# Recognition of an Acidic Helical Protein by an Antibody Fv: Acyl Carrier Protein

The target was an acyl carrier protein from the Patescibacteria group, shown here as a sequence that may be one domain of the whole. Proteins of this family carry growing acyl chains during fatty acid synthesis. The binder was an antibody Fv, a VH domain paired with a VL domain. All structures and all outcomes below were computed, and no binding has been measured. Numbering runs sequentially along each chain shown, so it will not always match standard antibody schemes.

Target, acyl carrier protein: MTDTEILEEIKAIIEKQFGIEHENIEEDMELDQDLNITDLEIDDLISAIEYKYDIKIPEEKAADLVKVSDLVAYVYENINKTI

Starting Fv, VH and VL: VH: EVQLQESGPSLVKPSQTLSLTCSVTGDSRRVHYWSWIRKFPGNKLEYMGYINQRGITAYHPSLKSRISITRDTSKNQYYLQLNSVTTEDTATYYCASTNLGVWGAGTTVTVSS VL: DIVLTQSPATLSVTPGDSVSLSCRASQSVSTDLHWYQQKSHESPRLLIKYASRLMSGIPSRFSGSGSGTDFTLSINSVETEDFGMYFCQQDYNLILTFGGGTKLEIK

In silico complex, binder last:
Amino acid sequence: MTDTEILEEIKAIIEKQFGIEHENIEEDMELDQDLNITDLEIDDLISAIEYKYDIKIPEEKAADLVKVSDLVAYVYENINKTI
Amino acid sequence: EVQLQESGPSLVKPSQTLSLTCSVTGDSRRVHYWSWIRKFPGNKLEYMGYINQRGITAYHPSLKSRISITRDTSKNQYYLQLNSVTTEDTATYYCASTNLGVWGAGTTVTVSS
Amino acid sequence: DIVLTQSPATLSVTPGDSVSLSCRASQSVSTDLHWYQQKSHESPRLLIKYASRLMSGIPSRFSGSGSGTDFTLSINSVETEDFGMYFCQQDYNLILTFGGGTKLEIK
Repeated sequence: MTDTEILEEIKAIIEKQFGIEHENIEEDMELDQDLNITDLEIDDLISAIEYKYDIKIPEEKAADLVKVSDLVAYVYENINKTI
Repeated sequence: EVQLQESGPSLVKPSQTLSLTCSVTGDSRRVHYWSWIRKFPGNKLEYMGYINQRGITAYHPSLKSRISITRDTSKNQYYLQLNSVTTEDTATYYCASTNLGVWGAGTTVTVSS
Repeated sequence: DIVLTQSPATLSVTPGDSVSLSCRASQSVSTDLHWYQQKSHESPRLLIKYASRLMSGIPSRFSGSGSGTDFTLSINSVETEDFGMYFCQQDYNLILTFGGGTKLEIK
């Protein structure tokens, strides 16, 4: 799964959960400052991403996911790992 | 864990407004949007729309002119209004948390003179 | 709308048979394809999420596979409680759609 495909899927989650239109979401935007997603809402977004991709995002790692592109990169790195 | 239940009239006359209530109980913290879905005679399912945690809605384009989904978060209730109904709106109506795949029991509504 | 085409429309089998149900999407839905079972007079029950993820409490005889446009629900050794309707559903877009369903019935 490519990072471009993951980006589009994360935009869809954001649009559905928060009503932010797909065309107004860019990968370099900050979740809080640019998209106005609150800390509690970021927790909901993280939970939805964990569920969709069947991954874990530890709380200490979640604090580092500030931009949309940070979410995409984390998913890309963790969904493609195998044992 | 989370339960949904539909309530409302079972019979509505043509040209009237269909109004249904979805009551949500249990642990609803993982429910991020609430959907209305209907099943027609003949087992065809139609997604009608949803309301999200910010109160923002999205509706199926074929229904957009006559559908309204609203909520009362203090009661944990979600409402469907469908205006100007016809006999073609006869169906079993479900509310659902489609992100979790949990559905209510459904309520059958007949539109008839 | 993304059209989901299920085949066959009806599948008549004897308990113990193994079966496969097909769902084809009119455009790619990645892995955003889910399977529901609905028995008479019951609400739909989620069996498979994201093409292949078996939901908790669903018997291991159910499995799902596929991505993109072609998806399969498999039931290994059908049991009598498995008879009913099966629907695929996509949520790749904001407007969710369902397949027309496959009726699994006793031969």

## The site

The target surface was mostly helical and rich in charge. Glu5, Glu8, Glu9 and Glu15 lay along one helical stretch that ended near Lys16, Gln17 and Phe18. Glu41 and Asp44 added further acid, while Lys52 supplied a positive charge beside Tyr51 and Tyr53.

In the starting model, VH covered the Lys16 to Gly19 region. VH Tyr33 and Tyr50 packed on Lys16, and the side chain of VH Asn52 hydrogen-bonded to the backbone of Lys16 and Gln17. VH Arg54 packed on Phe18, hydrogen-bonded to the backbone of Phe18 and Asn36, and formed a salt bridge with Glu41. VL reached toward Glu9 and the Tyr51 to Asp54 stretch. Its Asp32 paired with Lys52, although it also sat near the like-charged Glu9. Each mutant below was built on the running best and compared with it.

## VH histidine 32 to asparagine, with VL serine 30 to leucine

When VH histidine 32 to asparagine (CDR-H1) and VL serine 30 to leucine (CDR-L1) were modeled together, the complex with the target was predicted to be stabilized. Both substitutions entered the running best.

VH His32 had hydrogen-bonded to target Gln17 and packed on Gln17 and Asp44; Asn32 kept only the packing on Gln17. VL Ser30 had hydrogen-bonded to Glu9, whereas Leu30 packed on Glu5 and Glu9. The larger apolar side chain may have gained from covering the carbon-rich parts of those glutamates, but the pair was tested together and the credit cannot be divided.

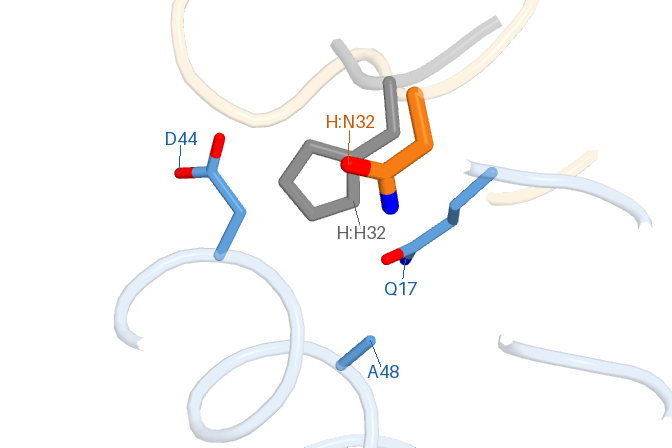
VH histidine 32 to asparagine near target Gln17, Asp44 and Ala48, with the old side chain in gray, the new one in orange and the target's residues in blue. Each close-up shows one of several predicted models, with close polar atoms joined by dashes; the description keeps to bonds found in a majority of the models.

## VH arginine 54 to serine

The next mutant changed VH arginine 54 to serine, in CDR-H2. Predicted affinity for the target: much worsened. The running best kept Arg54.

Arg54 had packed on target Phe18, hydrogen-bonded to the backbone of Phe18 and Asn36, and paired with Glu41. With serine, the modeling gave no dependable placement of the binder. Serine is short and uncharged, so loss of the charge pairing with Glu41 was a likely part of the cost.

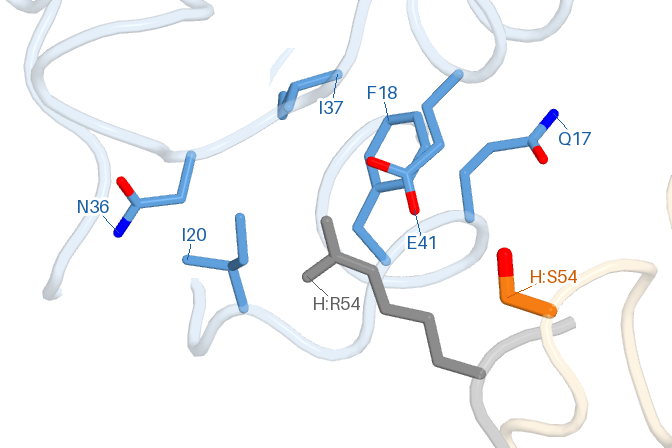
VH arginine 54 to serine, with target Gln17, Phe18, Ile20, Asn36, Ile37 and Glu41.

## VH asparagine 32 to methionine

The prediction was that VH asparagine 32 to methionine, in CDR-H1, weakens binding, by a plain but not drastic margin. Asn32 stayed.

Asn32 had packed on target Gln17. Met32 did the same and also reached Ala48, so the contacts did not show a loss. One possible reason is polarity: methionine offers the polar Gln17 no hydrogen-bonding group.

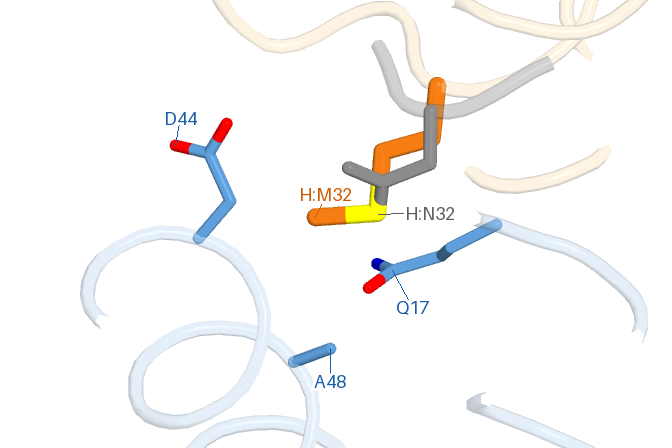
VH asparagine 32 to methionine beside target Gln17, Asp44 and Ala48.

## VH asparagine 32 to serine, with VH arginine 54 to aspartate

Should VH asparagine 32 to serine (CDR-H1) and VH arginine 54 to aspartate (CDR-H2) be adopted together, the target was expected to be held far more weakly. Neither was carried forward.

Before the change, Asn32 packed on target Gln17 and Arg54 held Phe18, Asn36 and Glu41. Neither replacement could be placed with confidence. Aspartate would set a negative charge near Glu41, where arginine had been positive, and this probably contributed. The share due to serine 32 was not isolated.

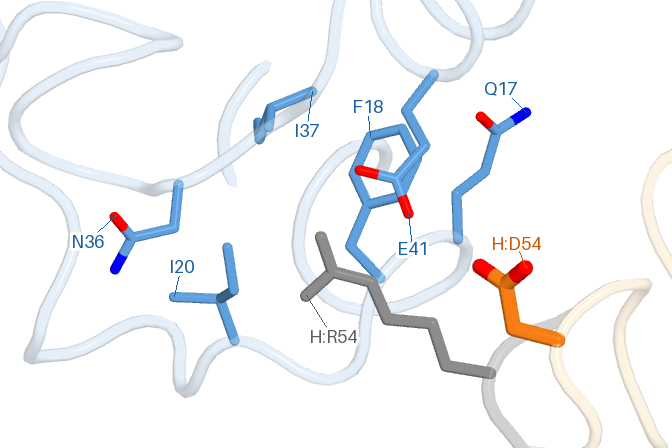
VH arginine 54 to aspartate, with target Gln17, Phe18, Ile20, Asn36, Ile37 and Glu41.

## VL aspartate 32 to histidine

Adding VL aspartate 32 to histidine, in CDR-L1, to the binder was predicted to make binding much weaker. Asp32 was retained.

The aspartate had formed a salt bridge with target Lys52 while lying close to the like-charged Glu9. Removing a negative charge beside Glu9 might have looked helpful, yet the histidine mutant had no reliable modeled position. The likeliest reading is that losing the acidic partner of Lys52 cost more than relief from Glu9 returned.

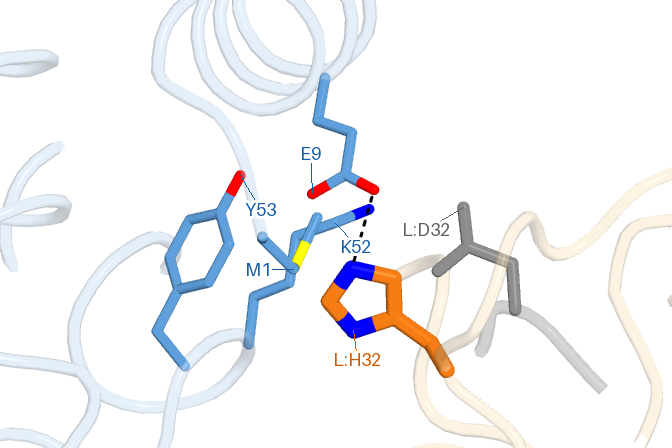
VL aspartate 32 to histidine, with target Met1, Glu9, Lys52 and Tyr53.

## VH arginine 54 to serine, with VL tyrosine 50 to leucine

As far as binding the target goes, VH arginine 54 to serine (CDR-H2) combined with VL tyrosine 50 to leucine (CDR-L2) was predicted to be strongly detrimental. The running best was unchanged.

VH Ser54 made only marginal contact with target Gln17 and Glu41, in place of arginine's packing, hydrogen bonds and salt bridge. VL Tyr50 had packed on Lys52; Leu50 grazed Lys52 and Tyr53. The binder also shifted, losing the packing of VH Asn32 on Gln17, the hydrogen bond from VH Gln53 to Asp44, and that from VL Arg53 to the backbone of Tyr51. Since serine 54 was also far worse alone, it probably accounts for much of the loss; the effect of leucine 50 remains unknown.

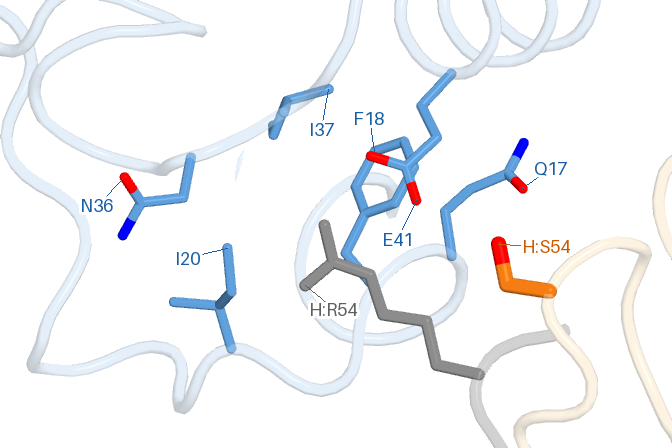
VH arginine 54 to serine in the double mutant, with target Gln17, Phe18, Ile20, Asn36, Ile37 and Glu41.

## VH glutamine 53 to arginine

When VH glutamine 53 to arginine, in CDR-H2, was modeled, the complex with the target was predicted to be destabilized, though not severely. Gln53 stayed in the running best.

Gln53 had hydrogen-bonded to target Asp44. Arg53 packed on the same aspartate and formed a salt bridge with it, an apparently stronger interaction between opposite charges. The contacts therefore do not explain the result. It is a useful caution that a new salt bridge need not bring a better predicted complex.

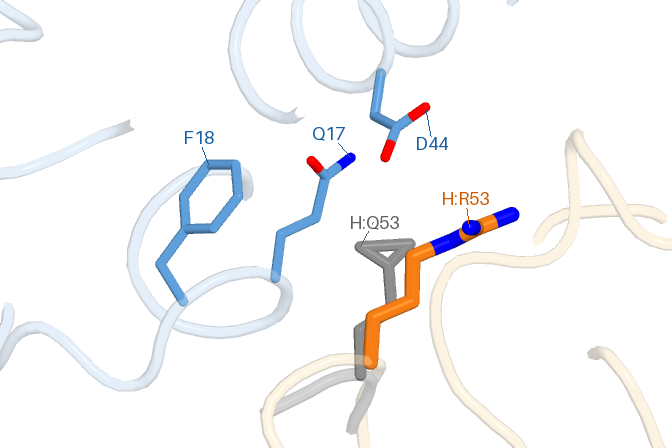
VH glutamine 53 to arginine beside target Gln17, Phe18 and Asp44.

## VH tyrosine 50 to arginine, with VL leucine 94 to phenylalanine

The following mutant joined VH tyrosine 50 to arginine (CDR-H2) with VL leucine 94 to phenylalanine (CDR-L3). Predicted affinity for the target: much worsened. Both were dropped.

Tyr50 had packed on target Lys16, and Leu94 on Glu15 and Lys16. Neither new side chain settled into a trustworthy pose. Arginine at VH 50 would bring a positive charge toward the positive Lys16, a plausible source of repulsion, but the pair does not show which substitution did the harm.

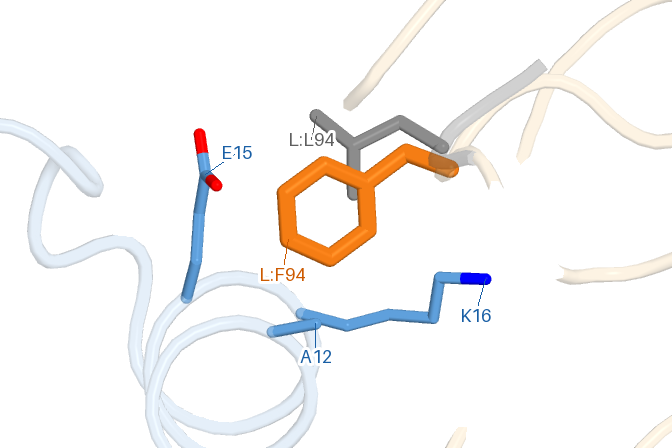
VL leucine 94 to phenylalanine, laid onto the earlier design's pose, with target Ala12, Glu15 and Lys16.

## VL tyrosine 50 to glutamine

The prediction was that VL tyrosine 50 to glutamine, in CDR-L2, strengthens binding. The gain was plain, and Gln50 joined VH Asn32 and VL Leu30 in the running best.

Tyr50 had packed on target Lys52, while Gln50 made only slight contact with it. Judged by contacts alone, this looked like a loss, so they leave the improvement unexplained. Glutamine is smaller and more polar than tyrosine, which may suit a site bordered by Glu9 and Lys52.

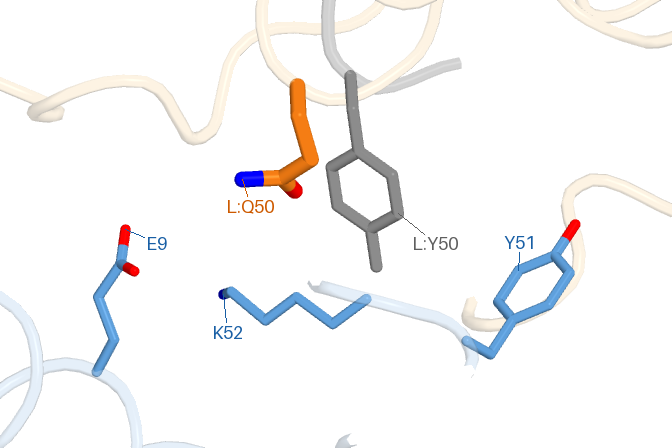
VL tyrosine 50 to glutamine, with target Glu9, Tyr51 and Lys52.

## VH arginine 54 to tyrosine, with VL leucine 30 to asparagine

Should VH arginine 54 to tyrosine (CDR-H2) and VL leucine 30 to asparagine (CDR-L1) be adopted together, the target was expected to be held far more weakly. The running best kept Arg54 and Leu30.

Tyr54 still packed on target Phe18, now also on Gln17 and Glu41, and hydrogen-bonded to Asp44. Asn30 exchanged leucine's packing on Glu5 and Glu9 for a hydrogen bond to Glu9. Elsewhere, VH Tyr50 gained a hydrogen bond to the backbone of Lys16, Ile56 packed on Phe18, and the backbone of Asn99 hydrogen-bonded to Tyr51. Against this, VH Asn32 lost its contacts with Gln17, and Asn52 its packing there. Tyrosine cannot replace arginine's positive charge near Glu41, a likely contributor, though the asparagine's part is unresolved.

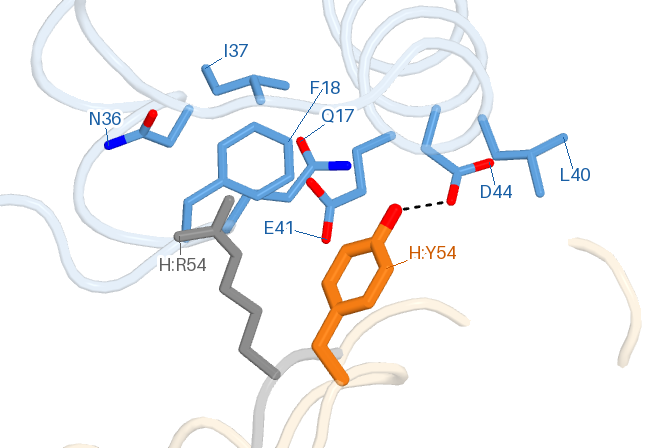
VH arginine 54 to tyrosine, with target Gln17, Phe18, Asn36, Ile37, Leu40, Glu41 and Asp44.

## VH tyrosine 33 to methionine, with VL tyrosine 92 to leucine

Adding VH tyrosine 33 to methionine (CDR-H1) and VL tyrosine 92 to leucine (CDR-L3) to the binder was predicted to make binding tighter. Both entered the running best, alongside VH Asn32, VL Leu30 and VL Gln50.

Met33 packed on target Lys16, as Tyr33 had. VL Tyr92 had made no steady contact, and Leu92 only brushed Glu8, Ala12 and Lys16. The clearer gain was at VL Thr31, which packed on Met1 and hydrogen-bonded to Glu9 through both backbone and side chain. In exchange, VH Gln53 lost its packing on Phe18, and VL Arg53 its hydrogen bond to the backbone of Lys52. A small readjustment of the binder may explain the benefit, but the two substitutions were not separated.

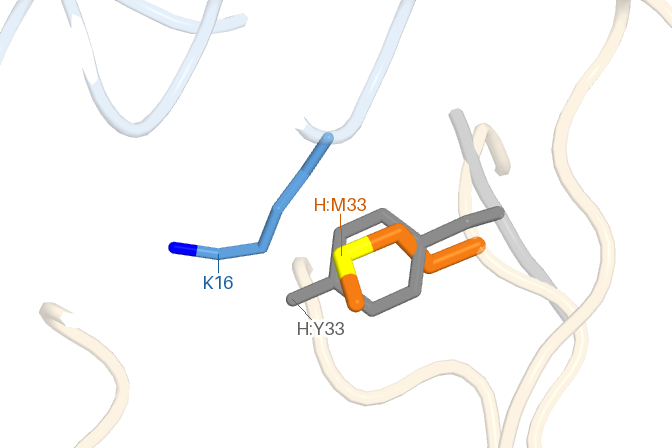
VH tyrosine 33 to methionine beside target Lys16.

## VH methionine 33 to phenylalanine, with VL leucine 30 to glycine

As far as binding the target goes, VH methionine 33 to phenylalanine (CDR-H1) with VL leucine 30 to glycine (CDR-L1) was predicted to be strongly detrimental. Met33 and Leu30 remained.

Met33 had packed on target Lys16, and Leu30 on Glu5 and Glu9. In the mutant, neither position could be modeled with confidence. Glycine has no side chain with which to cover the glutamates, a probable handicap, but the contribution of phenylalanine 33 cannot be told apart from it.

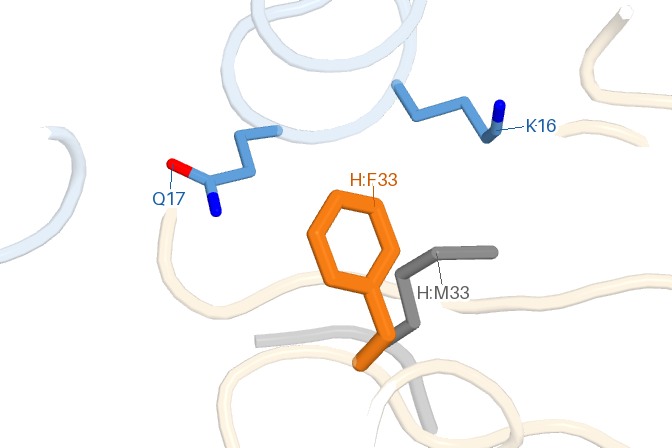
VH methionine 33 to phenylalanine, laid onto the earlier design's pose, with target Lys16 and Gln17.

## VH leucine 100 to phenylalanine, with VL arginine 53 to leucine

When VH leucine 100 to phenylalanine (CDR-H3) and VL arginine 53 to leucine (CDR-L2) were modeled together, the complex with the target was predicted to be essentially unaffected. The running best was left as it was.

VH Leu100 had packed on target Tyr51 and hydrogen-bonded to it through its own backbone; Phe100 made no steady contact. VL Arg53 had packed on Tyr53 and hydrogen-bonded to the backbone of Tyr53 and Ile79. Leu53 gave up those hydrogen bonds but packed on Tyr53 and Asp54. VL Leu92 gained packing on Glu9, while Leu94 lost its packing on Lys16. Retained apolar contact at VL 53 may have softened the losses.

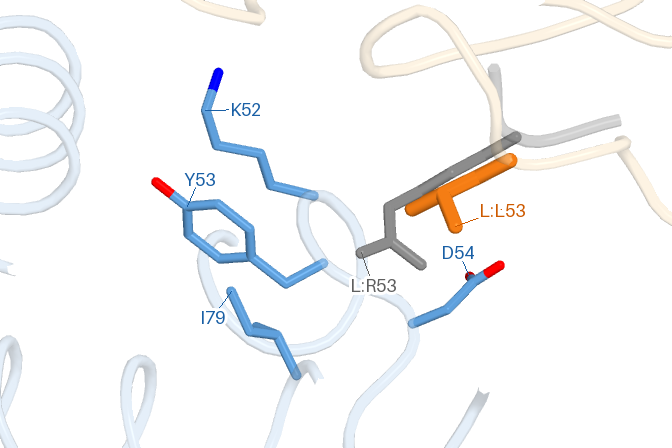
VL arginine 53 to leucine, with target Lys52, Tyr53, Asp54 and Ile79.

## VH asparagine 52 to tyrosine, with VL aspartate 32 to arginine

This mutant paired VH asparagine 52 to tyrosine (CDR-H2) with VL aspartate 32 to arginine (CDR-L1). Predicted affinity for the target: much worsened. Neither was kept.

Asn52 had packed on target Gln17 and hydrogen-bonded to the backbone of Lys16 and Gln17. Asp32 had packed on Glu9 and paired with Lys52. The modeling found no convincing arrangement for either replacement. Arginine at VL 32 would face Lys52 with a like charge, which probably hurt, in keeping with the loss seen for histidine there. The cost of tyrosine 52 was not isolated.

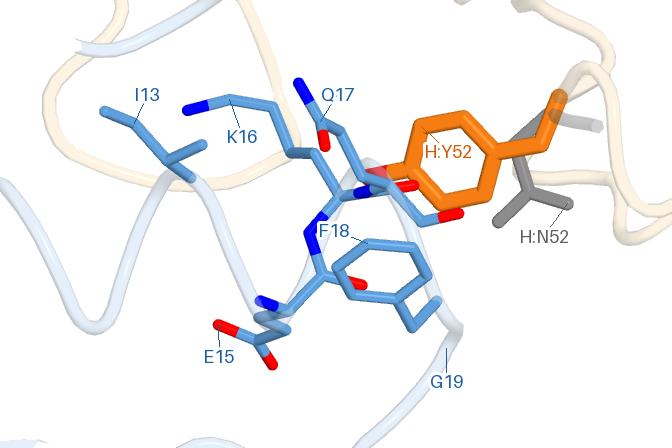
VH asparagine 52 to tyrosine, laid onto the earlier design's pose, with target Ile13, Glu15, Lys16, Gln17, Phe18 and Gly19.

## VH asparagine 32 to histidine, with VL leucine 30 to serine

The prediction was that VH asparagine 32 to histidine (CDR-H1) with VL leucine 30 to serine (CDR-L1) greatly weakens binding. These substitutions restored the starting residues at both positions, and they were rejected.

Asn32 had packed on target Gln17, and Leu30 on Glu5 and Glu9. Neither restored residue had a dependable modeled position. The result agreed with the earlier gain from the opposite pair of changes. Loss of leucine's apolar cover may have mattered, but once again the two positions moved together.

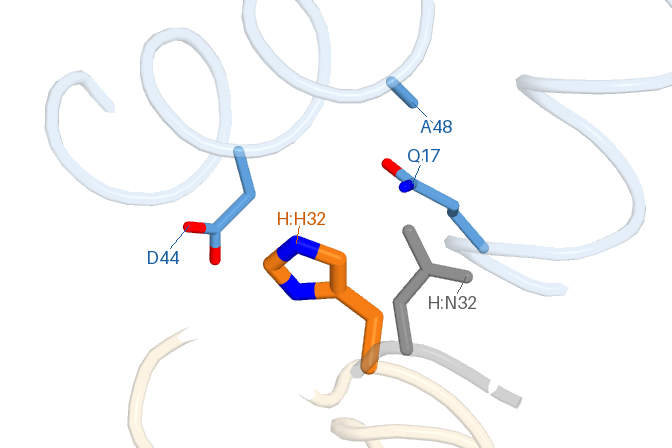
VH asparagine 32 to histidine beside target Gln17, Asp44 and Ala48.

## VL leucine 30 to phenylalanine, with VL threonine 31 to tyrosine

Should VL leucine 30 to phenylalanine and VL threonine 31 to tyrosine, both in CDR-L1, be adopted, the target was expected to be held about equally tightly. The running best kept Leu30 and Thr31.

Phe30 packed on target Glu5 and Glu9, as leucine had, and added Glu8. Tyr31 kept the packing on Met1 and the backbone hydrogen bond to Glu9, and added packing on Glu5, but lost the side-chain hydrogen bond to Glu9. Gains and losses may roughly have cancelled.

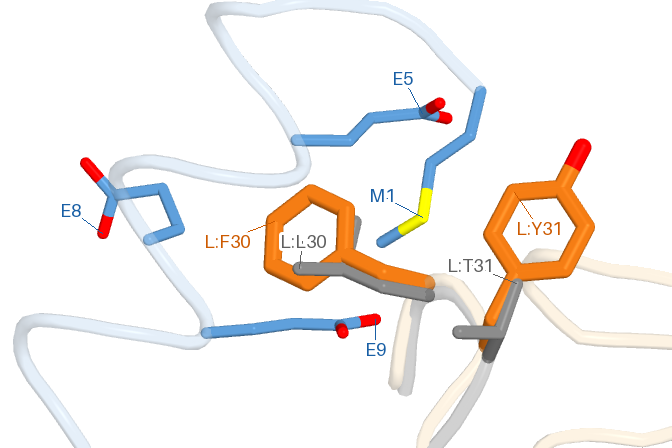
VL leucine 30 to phenylalanine and threonine 31 to tyrosine, with target Met1, Glu5, Glu8 and Glu9.

## VL leucine 30 to phenylalanine, with VL lysine 49 to phenylalanine

Adding VL leucine 30 to phenylalanine (CDR-L1) and VL lysine 49 to phenylalanine (framework) to the binder was predicted to make binding much weaker. Leu30 and Lys49 stayed.

Phe30 again packed on target Glu5, Glu8 and Glu9. Lys49 had formed a salt bridge with Asp54 and hydrogen-bonded to the backbone of Tyr51; Phe49 only packed on Tyr51. Also lost were VH Leu100's packing on Tyr51, VL Gln50's hydrogen bond to Glu9, and VL Arg53's to the backbone of Ile79. Because phenylalanine 30 had been tolerated beside tyrosine 31, suspicion falls on the lost positive charge at position 49, without proof.

## VL arginine 53 to threonine

As far as binding the target goes, VL arginine 53 to threonine, in CDR-L2, was predicted to be strongly detrimental. Arg53 was kept.

Arg53 had packed on target Tyr53 and hydrogen-bonded to the backbone of Tyr53 and Ile79. Thr53 made no steady contact, and the whole binder adopted a different pose. Threonine is probably too short to replace arginine's reach, whereas leucine, tested with another change, had still packed on Tyr53.

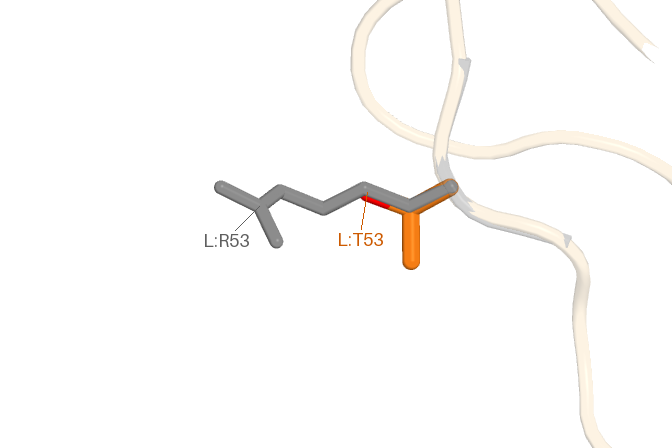
VL arginine 53 to threonine, with the old binder laid onto the new pose and no target residue close enough to be drawn.

## The final design

The best design overall was the one carrying VH Asn32 and Met33 with VL Leu30, Gln50 and Leu92. It was predicted to bind far better than the starting Fv, and its modeled interface was confident.

Final Fv, VH and VL: VH: EVQLQESGPSLVKPSQTLSLTCSVTGDSRRVNMWSWIRKFPGNKLEYMGYINQRGITAYHPSLKSRISITRDTSKNQYYLQLNSVTTEDTATYYCASTNLGVWGAGTTVTVSS VL: DIVLTQSPATLSVTPGDSVSLSCRASQSVLTDLHWYQQKSHESPRLLIKQASRLMSGIPSRFSGSGSGTDFTLSINSVETEDFGMYFCQQDLNLILTFGGGTKLEIK

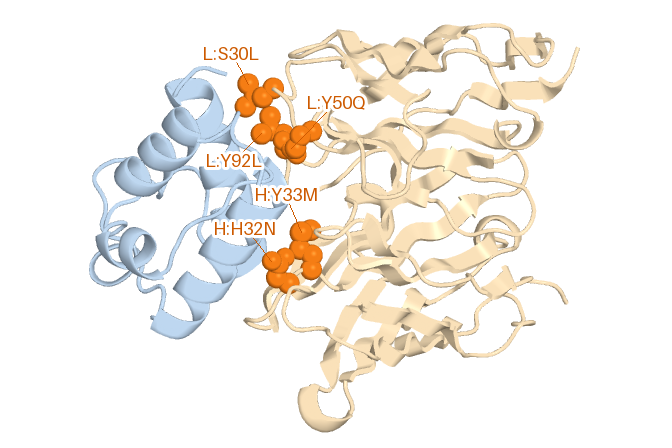
The whole final complex, with the target in pale blue, the binder in pale orange and the side chains that differ from the start as orange spheres.

## What this target wants from a binder

The predictions favored charges matched to their local partners. The clearest case was VH 54, near target Glu41 and Phe18: arginine was preferred, and serine alone was far worse. Aspartate and tyrosine also failed there, though in pairs. At VL 32, aspartate suited Lys52 despite the nearby Glu9; histidine alone was far worse, and arginine failed in a pair. Lysine at VL 49, opposite Asp54, looked similarly valuable, with less certainty.

Along Glu5 and Glu9, VL 30 appeared to want a sizeable apolar side chain. Leucine served well and phenylalanine was tolerated in one pair, while serine, asparagine and glycine appeared only in losing pairs. VL 53 needed reach: arginine worked, leucine was tolerated alongside another change, and threonine was far worse alone.

Around Lys16 and Gln17, the predictions favored asparagine over methionine at VH 32, and glutamine over arginine at VH 53. Methionine at VH 33, tyrosine at VH 50, asparagine at VH 52 and leucine at VL 94 belonged to the best design, but their alternatives were tested only in pairs. At VL 50, glutamine was preferred to tyrosine, and in the final model it hydrogen-bonded to Glu9 and Lys52.

The changes to avoid were those that removed a charge from a salt bridge or shortened an anchoring side chain. Nor should contacts simply be counted: arginine at VH 53 gained a salt bridge and was predicted worse, while glutamine at VL 50 first appeared to touch less and was predicted better.